# Nanobody variants against a SnoaL-like domain-containing protein

The nanobody covered a surface of a SnoaL-like domain-containing protein made mostly of loops. A threonine and a methionine lay at its centre, flanked by a helix and a proline-bearing loop on one side and a strand glutamate on the other.

Target: MTPTEIVTALWDRMQARDWAGVEALLAEDVVVEWPVSAERIVGRDNYLRVNAEYPEGWSIRLLRTVAAGDTVVSEVEVPHETMGIHRVASFWTVWDGRIVAGREYWSELGSDPSPSWRADFVQPM

Starting nanobody: EVQLVESGGGLVQPGGSLRLSCAASGFSDRGSYISWVRQAPGKGLEWIGRIDEDGNTAYNPSLKSLVTISRDNSKNTLYLQMNSLRAEDTATYYCARIEFPNKPSPFGAKIYWGQGTTVTVSS

A model of the two together, with the target as the first chain:
């Protein structure tokens, strides 16, 4: 599998709740960092548990990927029926057919105030 | 004890406005918030928005121009103001308190649901 195919499979398998299939894509000692909350997840088992135990009601929409060598960046939207809509930009390092590192920037849609100082320069998406 | 009771539903004409209320008690934990959620007949749940204990809001971008969530702490009441209502806004509207798990337990949020209040948009 190419690095892009591995990252695409990661998100497809998460959407399917195929946790065994997600496990197969990850190095045992993978580290995933979350800079927005200043947290890191150490190890494949912990990464699987955090995602598998997140309260149900979420879904995955892969919006795009960009690859440069062993680095793949994914942009994903994660709607949740009760907990809001998030987007995540994730920087993945792929080595020897497995994800060995990740750095994910999680954002909640609609929480940034729209202050008057920029009102003349912006418009809704 | 957390209790949530929605009210203010009813029949409204297209283009009309309606304010729903959520009488809520038991706001004691940090990291919790209240969401407004709706379910149209035969459809899944749709998240409308949420308000936290500090009054900060976030909205579903597809609904942001049509809805406003506010709170009155003196009455332990939250409001959902809806404007320019359309037939597709016909649904049962719920408030739900979301309690994130406290550390060191990363497992599951606890969700407390109200009974719901029904809004019908029809000419």
């Amino acid at each position: 599998m190419t690095p892009t195919e591995i990252v695409t499979a990661l998100w497809d398998r998460m959407q399917a709740r195929d946790w065994a299939g997600v496990e197969a894509l990850l190095a045992e000692d993978v580290v995933v960092e979350w800079p927005v909350s200043a947290e890191r997840i150490v190890g494949r088992d912990n990464y699987l548990r955090v995602n598998a135990e997140y309260p149900e009601g979420w879904s995955i929409r892969l919006l795009r990927t960009v690859a440069a060598g062993d680095t793949v960046v994914s942009e994903v939207e994660v709607p949740h029926e009760t907990m809001g809509i998030h987007r995540v930009a994730s920087f993945w390092t792929v080595w020897d057919g497995r994800i060995v590192a990740g750095r994910e920037y999680w954002s909640e849609l609609g929480s940034d105030p729209s202050p008057s100082w920029r009102a003349d320069f912006v418009q809704p998406m | 004890e957390v209790q949530l009771v929605e009210s203010g539903g009813g029949l409204v004409q297209p283009g009309g406005s309606l304010r729903l209320s959520c009488a809520a008690s038991g706001f004691s934990d940090r990291g919790s918030y209240i969401s407004w959620v709706r379910q149209a007949p035969g459809k899944g749940l749709e998240w409308i928005g949420r308000i936290d204990e500090d009054g900060n809001t976030a909205y579903n971008p597809s609904l942001k121009s049509l809805v406003t969530i506010s709170r009155d702490n003196s009455k332990n009441t939250l409001y959902l103001q809806m404007n320019s209502l359309r037939a597709e806004d016909t649904a049962t509207y719920y408030c739900a308190r979301i309690e994130f798990p406290n550390k060191p337990s990363p497992f599951g949020a606890k969700i407390y649901w109200g009974q719901g209040t029904t809004v019908t948009v029809s000419s």

All structures and outcomes were computational predictions, and none was confirmed by experiment. Numbering runs sequentially along each chain, without an antibody scheme. Residues belong to the binder unless labelled as the target's.

## CDR1 and CDR2 at the central loop and strand

The first mutant combined S35Y in CDR1 with R50F in CDR2. S35 had hydrogen-bonded to the backbone of target T82, and R50 had formed a salt bridge with target E108. The pair was predicted to weaken binding greatly. No reliable pose emerged, perhaps because the rings crowded the interface and the charge pairing was gone.

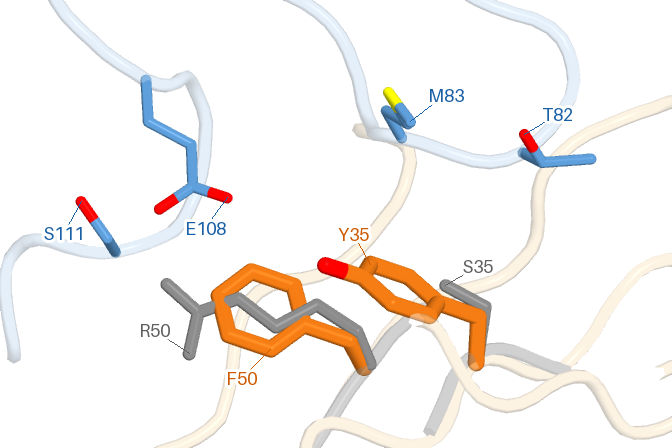
S35Y and R50F laid onto the earlier pose near target T82 and E108, with old side chains gray, new ones orange and target residues blue. Dashes in these pictures mark polar contacts in a single prediction; the text follows the consensus of the predictions, so the two can differ.

R50H alone replaced the arginine paired with target E108. It was predicted to be harmful, and the binder's placement was uncertain. Histidine, shorter and mostly uncharged, probably could not maintain the salt bridge.

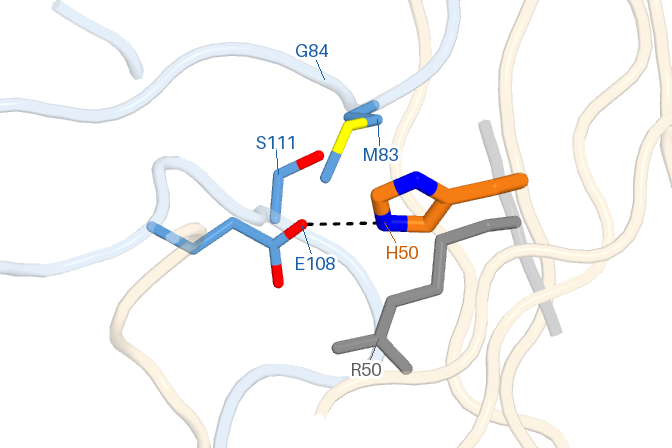
R50H beside target M83 and E108.

Y33H and S35A changed the side chains hydrogen-bonded to the backbones of target M83 and T82, respectively. Weaker binding was predicted, without a dependable structure. Losing either hydroxyl could have been responsible.

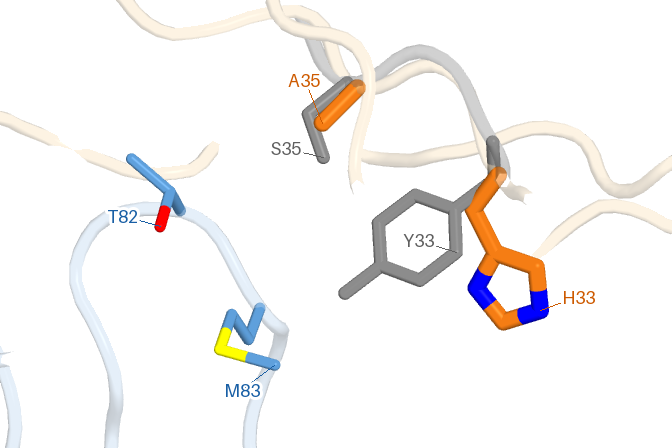
Y33H and S35A with target T82 and M83.

A58N altered a CDR2 alanine resting against target E108 and S111, while F100L altered a CDR3 ring lying on target M83. Together they were predicted to strengthen binding greatly, and this mutant became the working design. N58 hydrogen-bonded to target E108 and the backbone of target L109, and touched target G110, whereas L100 only grazed target M83. Elsewhere, R50 gained a hydrogen bond to that methionine's backbone, S35 settled against target T82, and P106 met target P55. The amide's new bonds were a plausible cause, though neither replacement was tested alone.

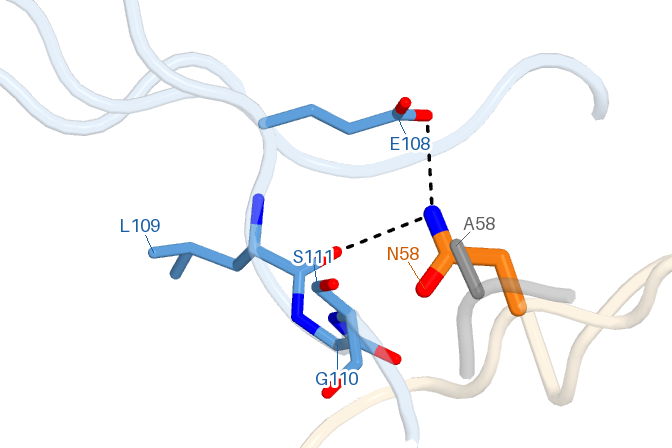
A58N among target E108, L109, G110 and S111.

The next mutant carried Y33F, R50H and A109V. Y33 had leaned on target M83, R50 had bonded to target M83 and E108, and A109 had touched target P55. The combination was predicted to be strongly deleterious. F33 and V109 kept their partners, but H50 scarcely reached either of its own, and S35, W47 and P106 lost contacts. The missing arginine probably contributed.

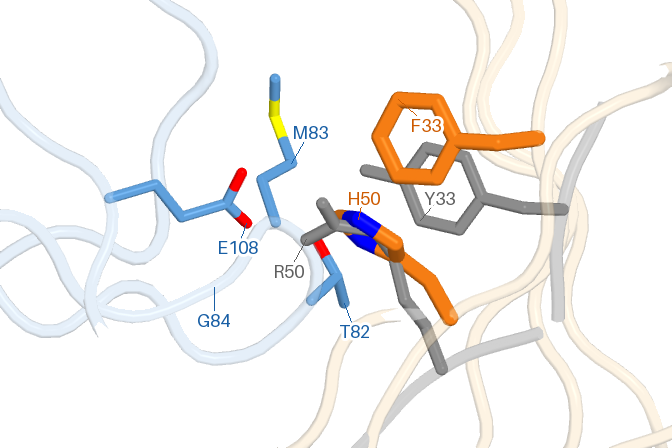
R50H and Y33F near target M83 and E108.

N58K exchanged the amide bonded to target E108 and L109 for a positive charge. This was predicted to weaken binding. K58 formed a salt bridge with target E108 but lost the backbone bond and the contact with target G110, suggesting that a short polar fit mattered more here than extra charge.

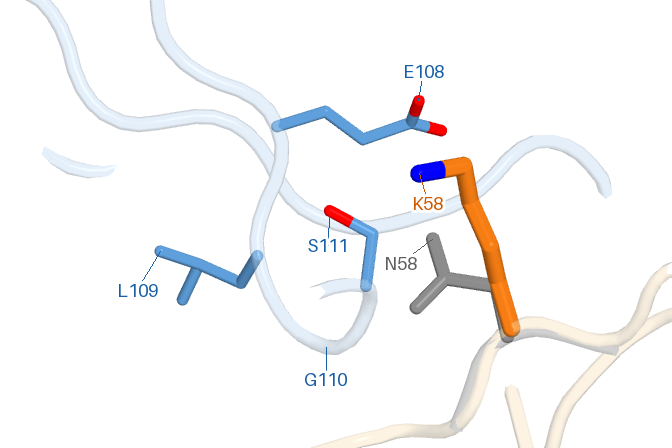
N58K alongside target E108, L109 and G110.

## CDR3 and its neighbours around the target loops

R50H was paired with P106Y, changing both the arginine bonded to target M83 and E108 and a proline lying against target Y54 and P55. The predicted effect was harmful. Y106 touched target Y54 and M83, H50 made only glancing contacts, and framework W47 lost its hydrogen bond to the backbone of target T82. Since R50H had been unfavourable alone, the tyrosine's effect remained unclear.

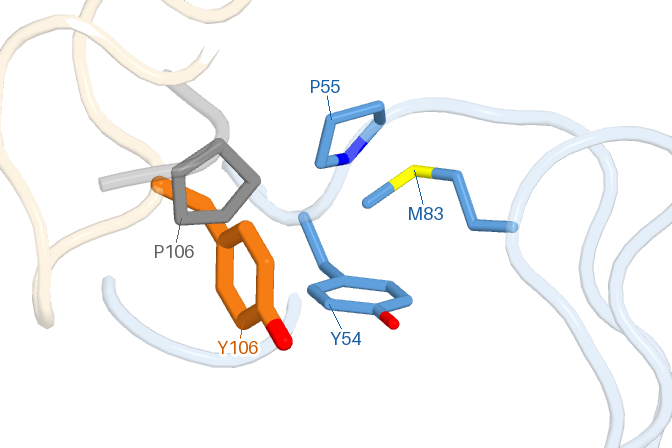
P106Y with target Y54, P55 and M83.

I98W enlarged a CDR3 side chain nestled against target T82 and M83. Binding was predicted to be much weaker. The complex could not be modelled with confidence, possibly because the indole was too large for the space.

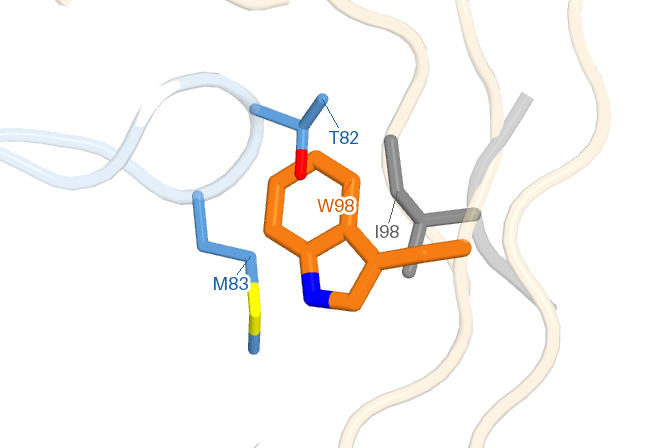
I98W next to target T82 and M83.

I98V shortened the same isoleucine, against target T82 and M83, by one carbon. It was predicted to be beneficial and entered the working design. V98 kept both partners, while R50 lost its backbone hydrogen bond. These contacts did not explain the gain, although a smaller side chain may have fitted more easily.

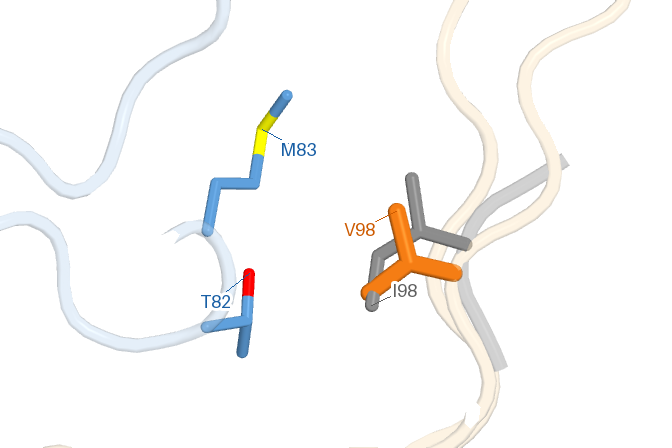
I98V next to target T82 and M83.

Y33M put a flexible chain in place of the ring resting on target M83. The replacement was predicted to be deleterious. M33 still touched that methionine and R50 regained its backbone bond, but W47 lost its bond to target T82. The rigid ring may have seated the target loop better.

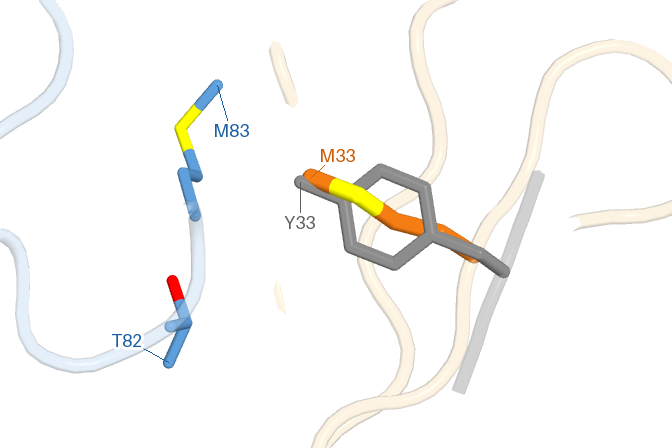
Y33M near target T82 and M83.

P106A removed the proline ring that met target Y54 and P55. It was predicted to be neutral and was not carried forward. Alanine reached both residues, so the ring itself seemed dispensable.

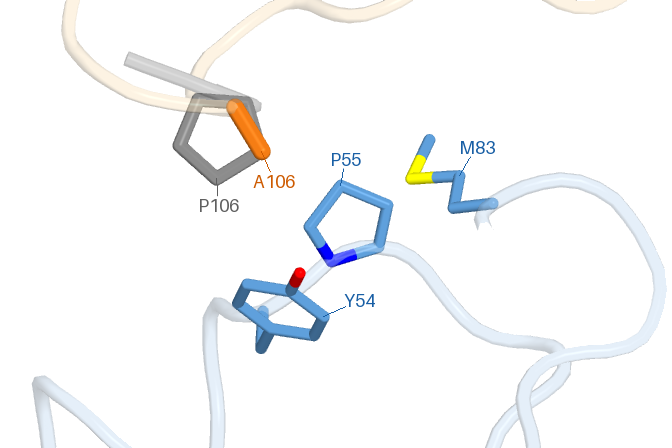
P106A beside target Y54 and P55.

S35Q lengthened the serine bonded to the backbone of target T82, and I111L reshaped a CDR3 residue that just brushed that threonine. A large loss of binding was predicted, with no trustworthy pose. As with tyrosine earlier, position 35 may have lacked room, though both mutants carried a second replacement.

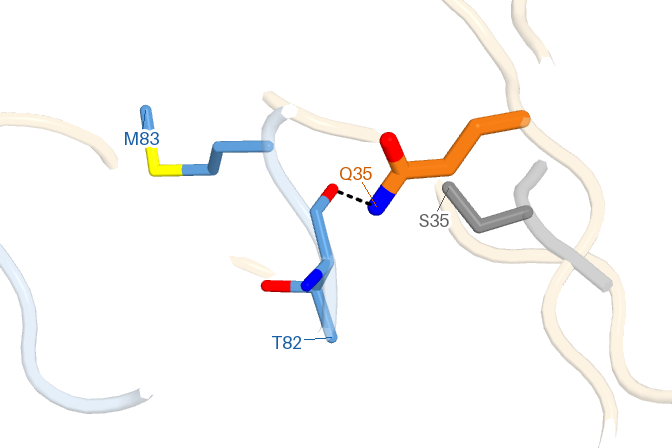
S35Q with target T82 and M83.

## The strand-side contacts and the flanking loop

Y33F took the hydroxyl from the ring on target M83, while N58D made an acid of the amide bonded to target E108 and L109. This mutant was predicted to be very harmful, and its geometry was unresolved. Repulsion between D58 and target E108 was a reasonable explanation, but a cost from Y33F could not be excluded.

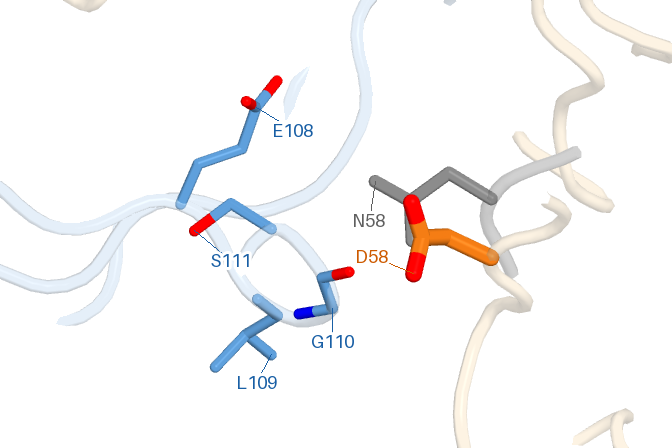
N58D among target E108, L109 and G110.

R50A cut back the arginine paired with target E108, and A109V enlarged the alanine on target P55. Predicted binding fell sharply, leaving no credible pose. Alanine could not supply the salt bridge, which probably accounted for part of the loss.

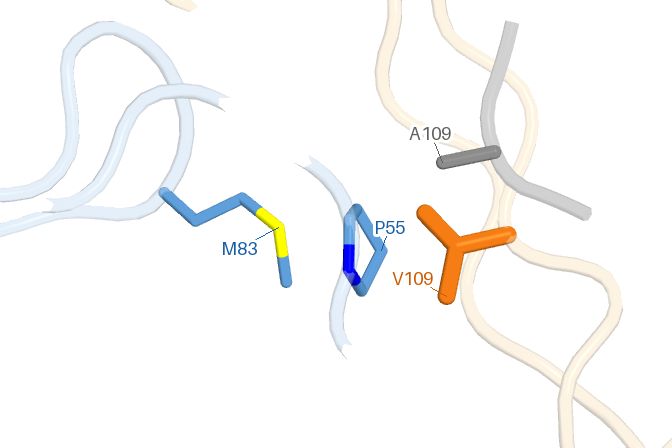
A109V near target P55 and M83.

## CDR3 from the central loop to the helix

D29V, A96S and L100F came together. D29 in CDR1 had no consistent target contact, while A96 and L100 only skimmed target T82 and M83, respectively. The set was predicted to be helpful, and all three joined the working design. The restored F100 lay against target M83, V29 still lacked a steady partner, and S96 remained marginal. W47 lost its hydrogen bond to target T82, and V98 its contact with that residue. Aromatic packing on methionine may have outweighed those losses, but no mutant isolated it.

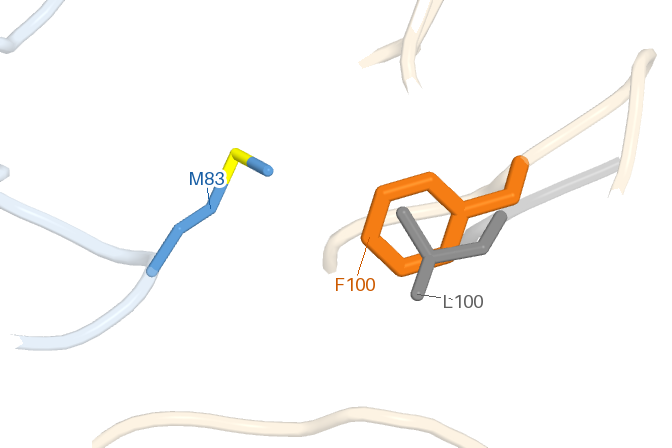
L100F beside target M83.

R50S, S96M and V98S changed, respectively, the salt bridge to target E108, a faint contact with target T82 and a nonpolar contact with target M83. They were predicted to weaken binding severely. No convincing complex was obtained; lost charge, added bulk and reduced hydrophobicity could each have contributed.

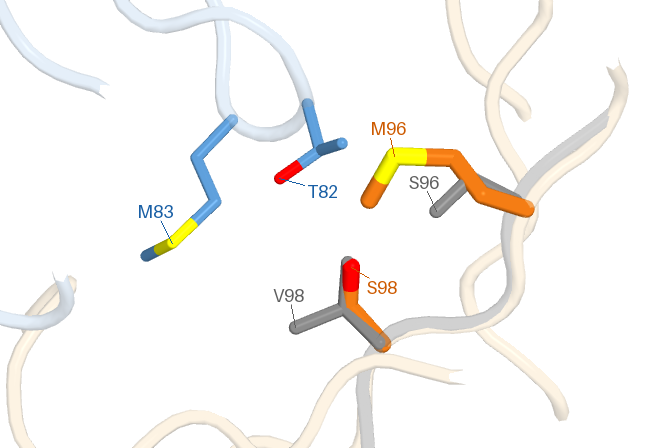
V98S and S96M laid onto the earlier pose by target T82 and M83.

R50N replaced the partner of target E108, and I111R put a charge where isoleucine had lightly touched target E56 and T82. The pair was predicted to be highly deleterious, and the binder could not be placed reliably. An arginine at 111 apparently did not compensate for losing the one at 50.

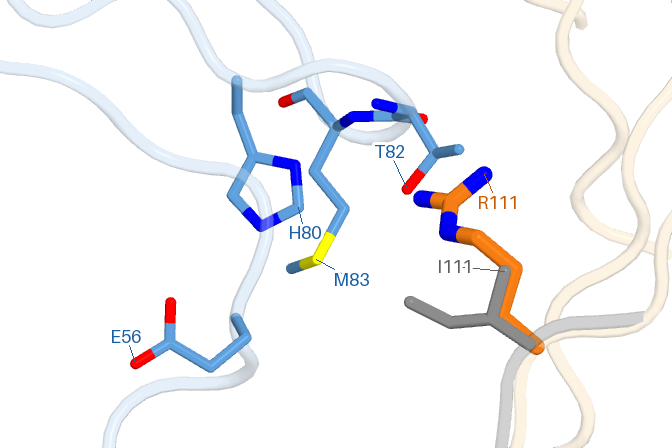
I111R laid onto the earlier pose near target E56, H80 and T82.

V98T added polarity to the valine on target M83, while F107H changed the ring spanning target V50, E53 and Y54. Much weaker binding was predicted. T98 hardly reached target T82 and M83, and H107 retained only target E53, although N58 picked up a hydrogen bond to target E108. Reduced nonpolar packing at either site was the likely cause.

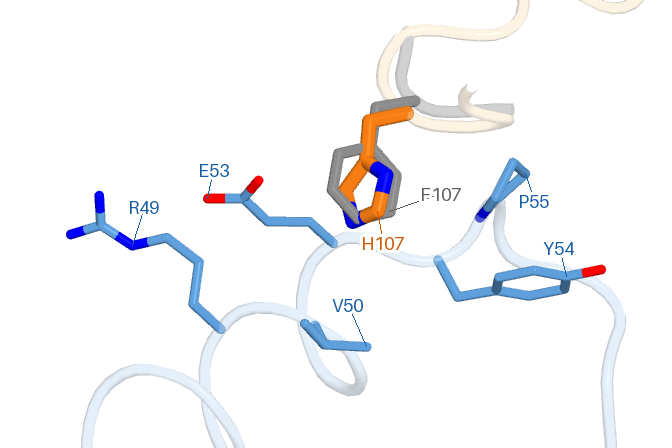
F107H against target V50, E53 and Y54.

## The whole interface

The best design overall carried D29V, A58N, A96S and I98V. It had a confidently modelled interface and was predicted to bind far more strongly than the starting nanobody.

Final nanobody: EVQLVESGGGLVQPGGSLRLSCAASGFSVRGSYISWVRQAPGKGLEWIGRIDEDGNTNYNPSLKSLVTISRDNSKNTLYLQMNSLRAEDTATYYCSRVEFPNKPSPFGAKIYWGQGTTVTVSS

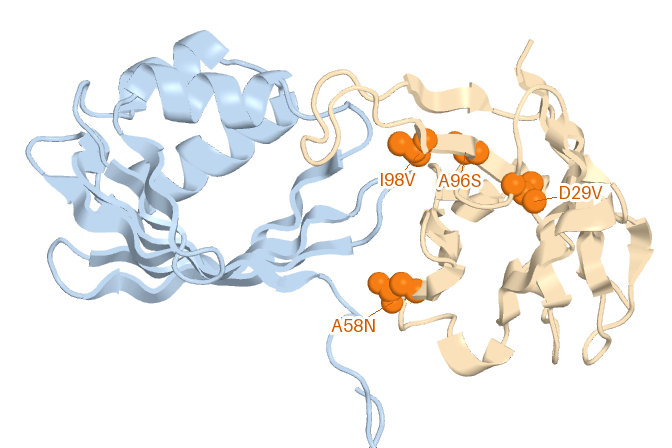
The final complex, with the target pale blue, the binder pale orange and side chains that differ from the start as orange spheres.

Along the target strand, the predictions favoured arginine at 50 to pair with target E108, and a neutral amide at 58 to bond to the backbone of target L109. Around target M83 they favoured the aromatic Y33 and F100 with a compact valine at 98, and beside target T82 a small hydrogen-bonding serine at 35. Framework L45, W47, N60, P61 and W113 also lined the interface but were never varied.

On the helix side, the favoured design kept a hydrophobic ring at 107 and a small alanine at 109, while 106 accepted proline or alanine. The predictions argued most directly against histidine at 50, lysine at 58, tryptophan at 98 and methionine at 33. On the less certain evidence of combined replacements, they also discouraged other substitutes for R50, bulk at 35, an acid at 58, and polar side chains at 98 or 107.